# Mutating a minibinder against the Girdin CH domain

The target was the calponin-homology (CH) domain of human Girdin: QFMTSPLVTWVKTFGPLAAGNGTNLDEYVALVDGVFLNQVMLQINPKLESQRVNKKVNNDASLRMHNLSILVRQIKFYYQETLQQLIMMSLPNVLIIGKNPFSEQGTEEVKKLLLLLLGCA

The starting binder was: SEEEEREVEELLEELVEAMGERQARKRGTSREAIRAILEEVKELISNEPGGEEELRRLFLSHRRSIRKLDAIEERRALASQ

The predicted pose of the binder on its target:
């Protein structure tokens, strides 16, 4: 299952993803909401100023897309300015993740996002 | 193709070594964990246009980071003598 995969296990070393007795579904929702991942990006690049992320997404596709758009922009900026590299694969499609996070396509785009985070770390 | 798959596997081995060293020094992540991550994403990368080039970028990024860490540690060692 995706939430027990090595890639997700790695990203969870940056901090707690969900509180308490959350299910794998609860953790996946927390992952795609973008709040936790934006905090991971702040740990990777501490020079970032905190952006206004929507901490209470409540499964709202627009709020999720907003949070993830912030993240993708910061990843792209880090590659360009710090790593001095271009991202060669297609960027994670935040529209698909935002509207259809539970689809196979949504999960694939989340994997791309996590891989780019691994590249920044 | 089998040739492309072999090139991806060779790149994955190089990435395991470079990323394992960096992640172990910086975050304590084991080399085995890094290998498992890269094996998980292997098909994603193989099916994505530009995926092989992205793996090469990850390799170069981590090698550059290791060189920076080594230089910092070398300067600190010299200063402490």
């Amino acid at each position: 299952q995706f939430m027990t995969s090595p890639l997700v296990t790695w990203v969870k070393t940056f901090g707690p993803l969900a509180a308490g007795n959350g299910t794998n579904l609860d953790e996946y929702v927390a992952l795609v909401d973008g709040v936790f991942l934006n905090q991971v990006m702040l740990q990777i690049n501490p020079k970032l100023e905190s952006q206004r992320v929507n901490k209470k997404v409540n499964n709202d596709a627009s709020l999720r897309m907003h949070n993830l758009s912030i993240l993708v922009r910061q990843i792209k900026f880090y590659y360009q300015e710090t790593l001095q590299q271009l991202i060669m694969m297609s960027l994670p499609n935040v529209l698909i993740i935002g509207k259809n996070p539970f689809s196979e396509q949504g999960t694939e785009e989340v994997k791309k996002l996590l891989l780019l985070l691994l590249g920044c770390a | 193709s089998e040739e492309e798959e072999r090139e991806v596997e060779e790149l994955l081995e190089e990435l395991v070594e470079a990323m394992g060293e960096r992640q172990a020094r910086k975050r304590g992540t084991s080399r085995e964990a890094i290998r498992a991550i890269l094996e998980e994403v292997k098909e994603l990368i193989s099916n994505e246009p530009g995926g092989e080039e992205e793996l090469r970028r990850l390799f170069l990024s981590h090698r550059r980071s290791i060189r920076k860490l080594d230089a910092i540690e070398e300067r600190r060692a010299l200063a402490s003598q």

All structures and changes in binding described here were predicted by computation, and none was measured.

1. E53W replaced a glutamate in helix 3 of the starting binder, which had no reliable placement on the target. The variant ranked slightly lower. It could not be placed reliably either, so no contact explained the result, and the start remained the template.

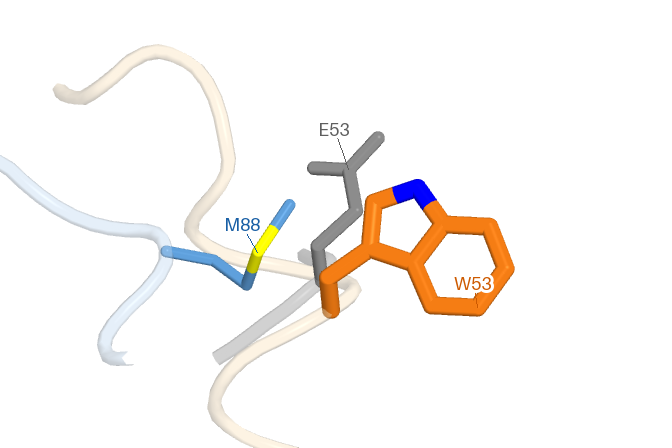
E53W near target Met88, with the old side chain in gray, the new one in orange and target residues in blue. These views use one predicted model apiece and draw its polar contacts as dashes; the text goes by what most predictions agree on, which may be fewer bonds.

2. S61K put a long, positive side chain in place of a helix 3 serine with no assignable contacts. The mutation was predicted to be harmless, but the binding mode stayed uncertain, and the lysine was not kept.

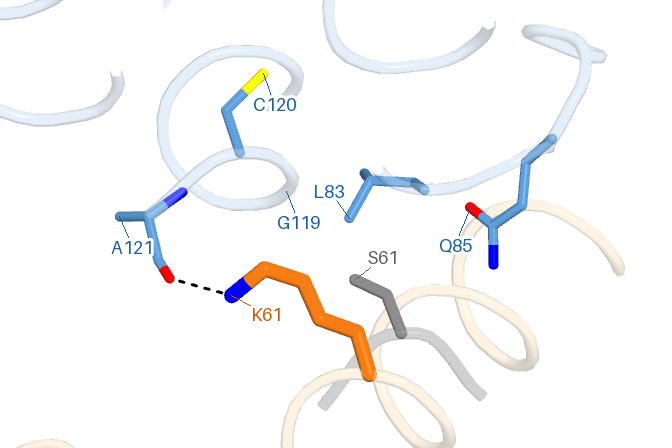
S61K with target Leu83, Gln85, Gly119, Cys120 and Ala121.

3. T29W+E48Y made aromatic residues of two loop positions, again without known partners. Together they were predicted to be harmful. No dependable complex emerged to suggest why, and the template stood.

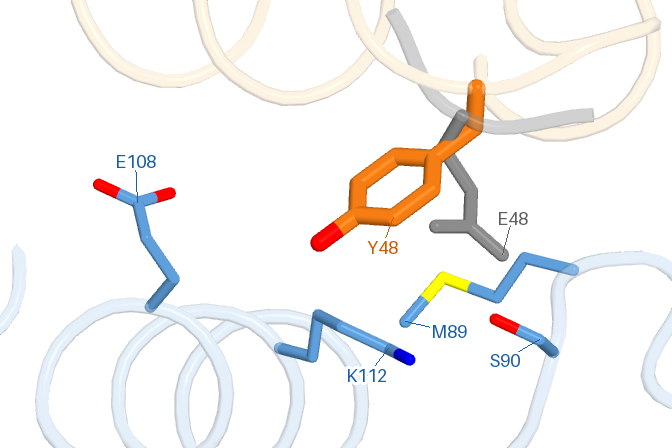
E48Y with target Met89, Ser90, Glu108 and Lys112.

4. E54Y exchanged another helix 3 glutamate with undefined contacts for tyrosine. This variant ranked far higher and became the template. Binder Tyr54 hydrogen-bonded to target Tyr79 and nestled against Tyr79, Ile87, Met89, Leu115 and Leu116. Fitting a ring into this largely hydrophobic patch probably anchored a previously unsettled binder.

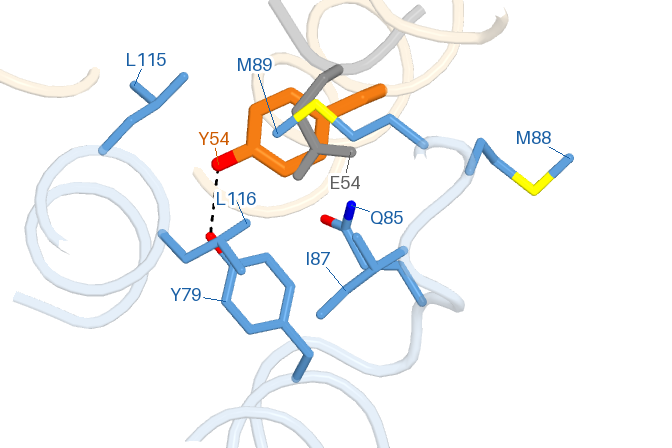
E54Y among target Tyr79, Ile87, Met89, Leu115 and Leu116.

5. Y54Q replaced the ring in that patch with a flexible amide. Predicted binding was far worse, so Tyr54 stayed. Binder Gln54 touched target Met89 and hydrogen-bonded to the backbone of Met88 and Met89, but missed the rest of the patch. Binder Arg22 and Gln23 also lost hydrogen bonds. This template apparently depended on the ring.

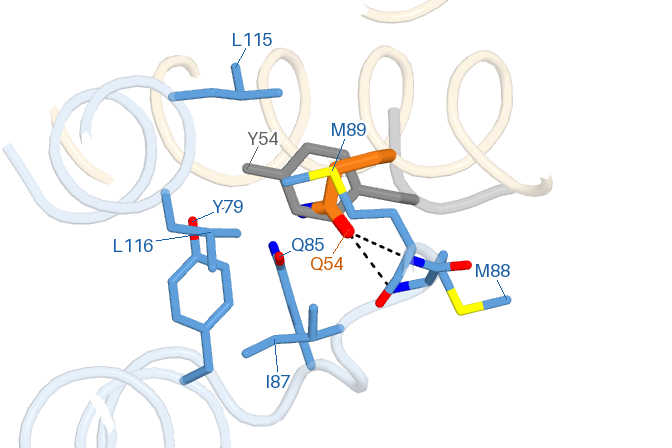
Y54Q with target Tyr79, Met88, Met89 and Leu115.

6. R27V shortened a helix 1 arginine that hydrogen-bonded to target Thr13 and lay against Phe14. The variant ranked higher and was carried forward. Valine kept only the Phe14 contact, while binder Thr29 gained packing and a hydrogen bond with target Trp10. The benefit may have come from such adjustments nearby.

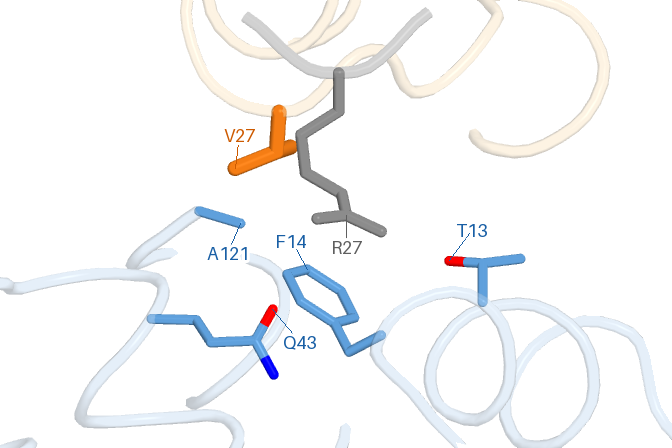
R27V beside target Thr13 and Phe14.

7. V27R+N47S+Y54E+R57N changed the valine on target Phe14, a loop asparagine without a lasting contact, the tyrosine in the hydrophobic patch, and a helix 3 arginine against target Gln85 and Met88. The ranking hardly moved, and the template was retained. The binder shifted: its Arg27 met target Trp10, Thr13 and Phe14, its Asn57 touched Met88, and its Glu54 only grazed the surface. New contacts, including a salt bridge from binder Glu40 to target Lys111, may have offset the missing ring.

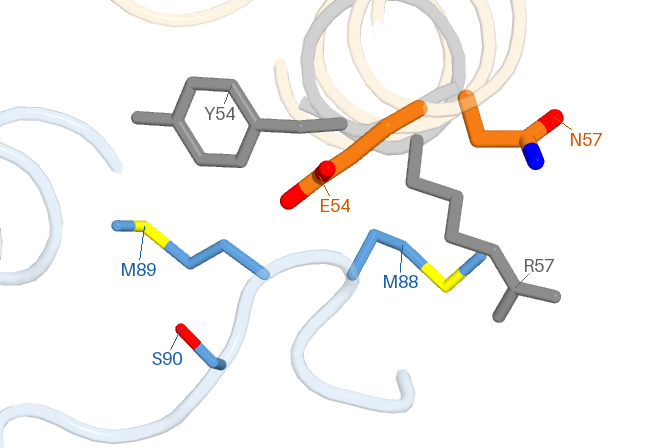
Y54E and R57N near target Met88, Met89 and Ser90, with the old binder laid onto the new pose.

8. V27R+I45Y+N47S+Y54E repeated three of those mutations and enlarged Ile45, which rested on target Leu115 from helix 2. Predicted to bind better, this variant became the template, restoring the starting residues at 27 and 54. In a shifted pose, binder Glu54 hydrogen-bonded to target Ser90, Arg27 to target Thr13, and Glu40 paired with target Lys111. Binder Tyr45 made only glancing contact and Ser47 no steady contact, so the gain may reflect the overall repositioning.

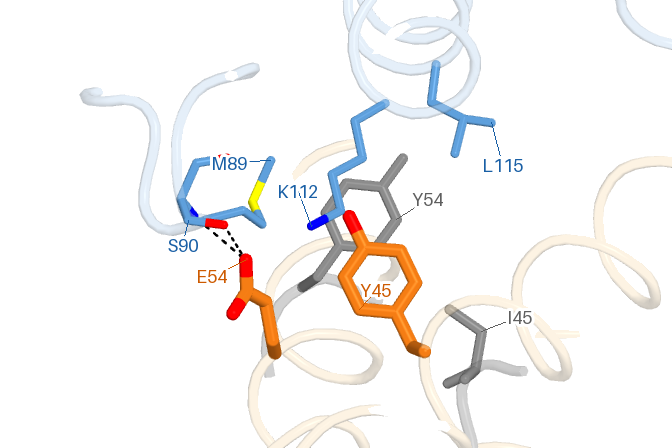
Y54E and I45Y near target Met89, Ser90, Lys112 and Leu115, with the old binder laid onto the new pose.

9. H62L+R64E altered helix 3 residues that hydrogen-bonded to the target backbone at Leu115 and Gln84, respectively. The pair was predicted to be harmless but was not adopted. Both bonds disappeared, leaving binder Leu62 skimming target Gly119 and Glu64 against target Gln85. New contacts from binder Ser61, Ser65 and Lys68 possibly compensated.

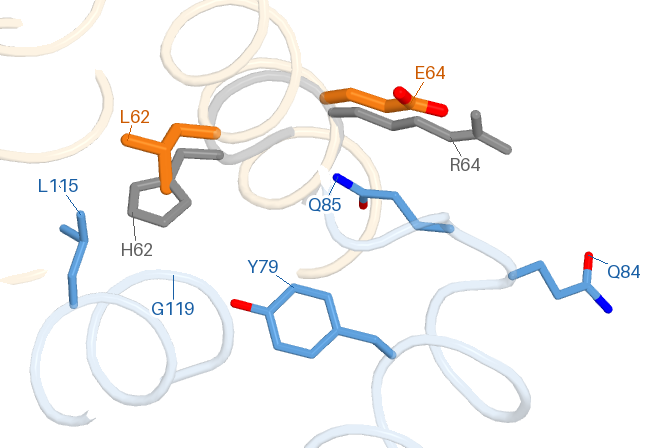
H62L and R64E with target Gln84, Gln85, Leu115 and Gly119.

10. E48R+H62F replaced the same histidine and reversed the charge of loop residue Glu48, which formed a salt bridge with target Lys112 but sat near the like-charged Glu108. The variant ranked about level with the template, which stayed. Binder Arg48 paired with target Glu108, and Phe62 lay on target Gly119 without the histidine's hydrogen bond. Trading one salt bridge for another may have changed little.

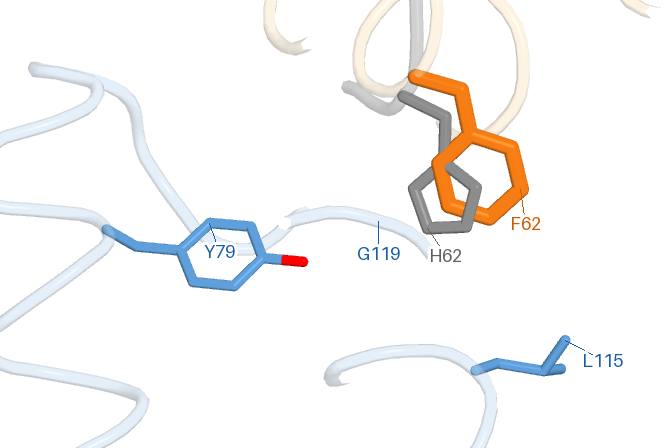
H62F with target Tyr79, Leu115 and Gly119.

11. R27Y+I37V+R57M+L58T spanned all three helices. Binder Arg27 had bonded to target Thr13, Ile37 had touched target Pro6, Leu7 and Leu118, and Arg57 and Leu58 had both met target Met89. The combination ranked lower and was dropped. Binder Val37 kept its partners and added target Trp10, but Tyr27 held only target Phe14, and Met57 and Thr58 largely disengaged. Lost hydrogen bonds and thinner packing were plausible causes.

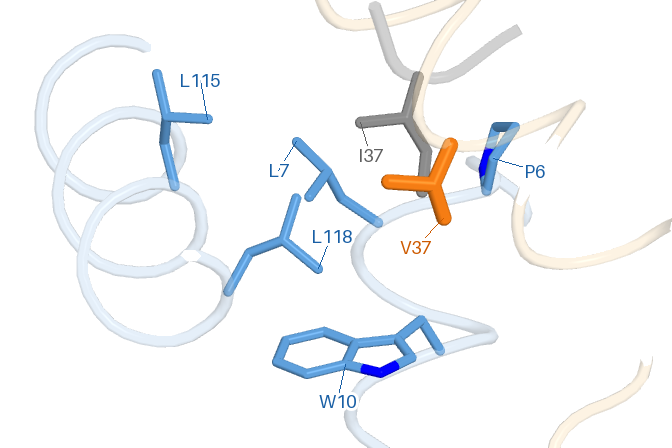
I37V with target Pro6, Leu7, Trp10 and Leu118.

12. L44Q+E54L+R64L+I72H changed a helix 2 leucine against target Glu108 and Lys111, the residues bonded to target Ser90 and Gln84, and a helix 3 isoleucine that brushed target Thr82. The variant was predicted to bind far worse and was set aside. The binder moved, with its Gln44 hydrogen-bonding to target Lys111 and its Leu64 meeting Gln85 and Met88, while its Leu54 and His72 found no stable partner. Losing the Ser90 bonds may have mattered, though no mutation was isolated.

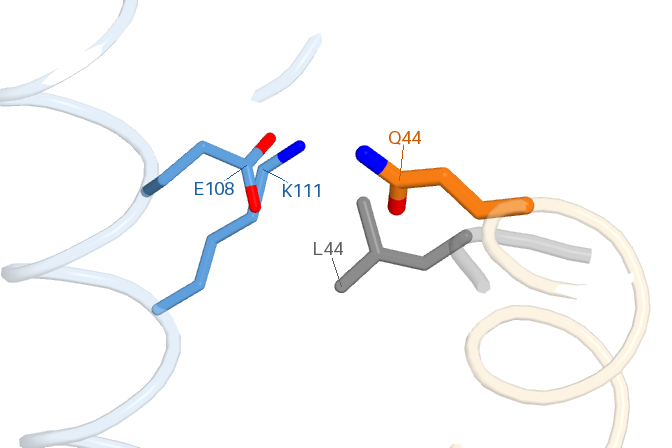
L44Q near target Glu108 and Lys111, with the old binder laid onto the new pose.

13. R27Y+T29F+E48Q+E54W replaced polar residues that contacted target Thr13, Trp10, Lys112 and Ser90, respectively. The set was predicted to be harmful, leaving the template unchanged. Each new ring found a surface: Tyr27 on target Phe14 and Ala121, Phe29 around target Trp10, and Trp54 on target Met89 and Lys112. That packing apparently did not repay the lost hydrogen bonds or the salt bridges of binder Glu40 and Glu48.

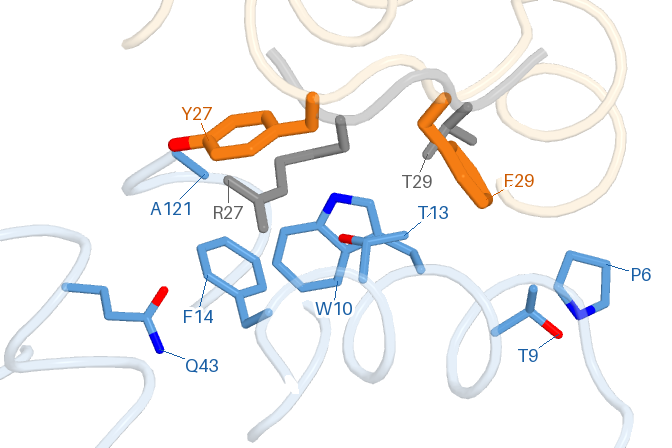
R27Y and T29F with target Thr9, Trp10, Thr13, Phe14 and Ala121.

14. V41A+R57N trimmed a helix 2 valine on target Leu115 and the arginine lying across target Met88 and Met89. The variant ranked higher and took over as template. Both smaller residues kept those partners, while binder Tyr45, Leu58 and His62 gained packing against target Lys112, Leu115 and Leu118, respectively. Less bulk may have let the helices settle closer, but neither mutation could be credited alone.

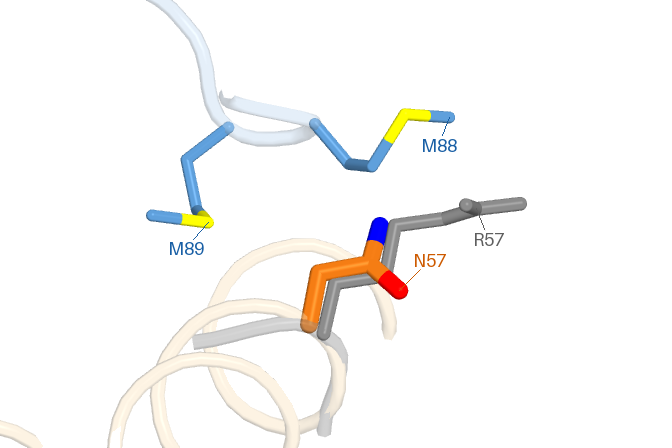
R57N beside target Met88 and Met89.

15. L44I moved the branch point of the side chain resting on target Glu108 and Lys111. Predicted binding was essentially unchanged, and leucine was retained. Binder Ile44 lay against target Lys111 and Lys112, suggesting that either isomer could cover the aliphatic stems of these charged residues.

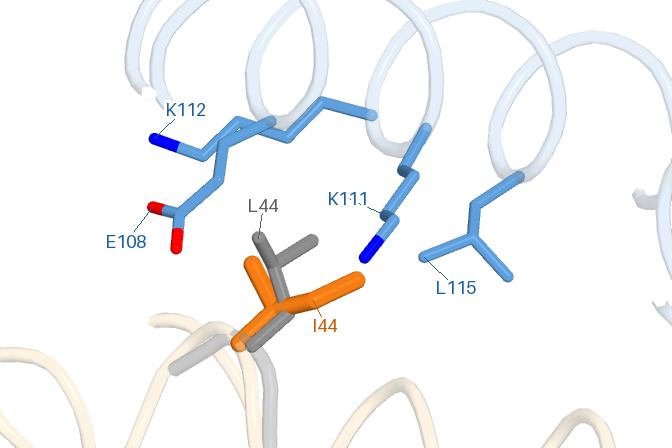
L44I with target Glu108, Lys111, Lys112 and Leu115.

16. Q23W+L69I replaced a helix 1 glutamine that hydrogen-bonded to target Trp10 and the Ala121 backbone, and a helix 3 leucine touching target Leu83. This variant ranked lower and was not kept. Binder Trp23 contacted target Trp10, Leu118 and Ala121 without those bonds, while Ile69 added target Cys120. Polar losses, which extended to binder Arg27 and Glu48, probably outweighed the extra packing.

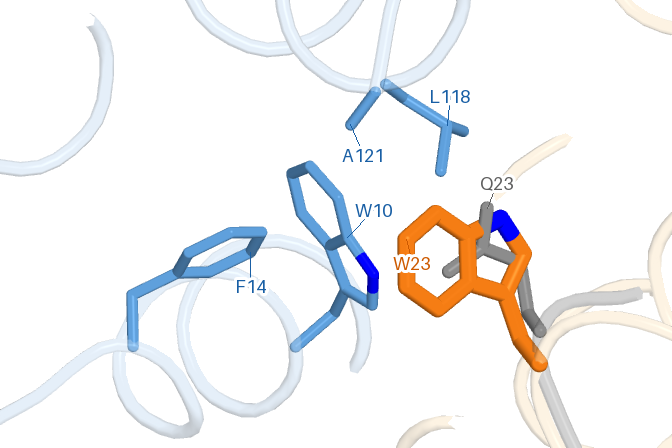
Q23W with target Trp10, Phe14, Leu118 and Ala121.

The best design overall was variant 14, which differed from the start by V41A+I45Y+N47S+R57N, ranked far higher than it and had a confidently predicted interface: SEEEEREVEELLEELVEAMGERQARKRGTSREAIRAILEEAKELYSSEPGGEEELRNLFLSHRRSIRKLDAIEERRALASQ

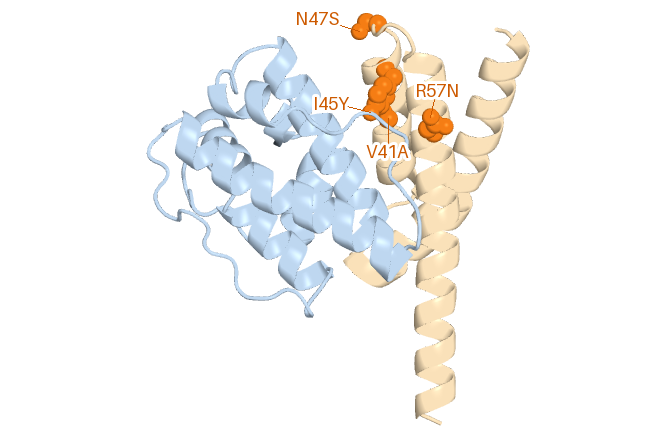
The final complex, with the target in pale blue, the binder in pale orange and side chains that differ from the start as orange spheres.

The predictions favored a binder that combined hydrophobic packing with well-placed polar groups. On helix 1, Gln23 and Arg27 supplied hydrogen bonds to target Trp10, Thr13 and Ala121, although valine served at 27 in the Tyr54 background. Helix 2 presented aliphatic side chains at 37, 41 and 44 to target Pro6, Leu7, Leu115 and Lys111, while binder Glu40 and the loop's Glu48 paired with target Lys111 and Lys112. On helix 3, Asn57 and Leu58 covered target Met88 and Met89, and Ser61, Ser65, Lys68 and Leu69 engaged target Leu83 to Gln85.

Binder position 54 depended on context: tyrosine suited the hydrophobic patch in one pose, and glutamate reached target Ser90 in another. Binder positions 48, 62 and 64 tolerated some substitutions. The predictions disfavored combinations that traded hydrogen bonds at 23 or 27 for aromatic bulk, or that gave up packing on the target's methionine loop.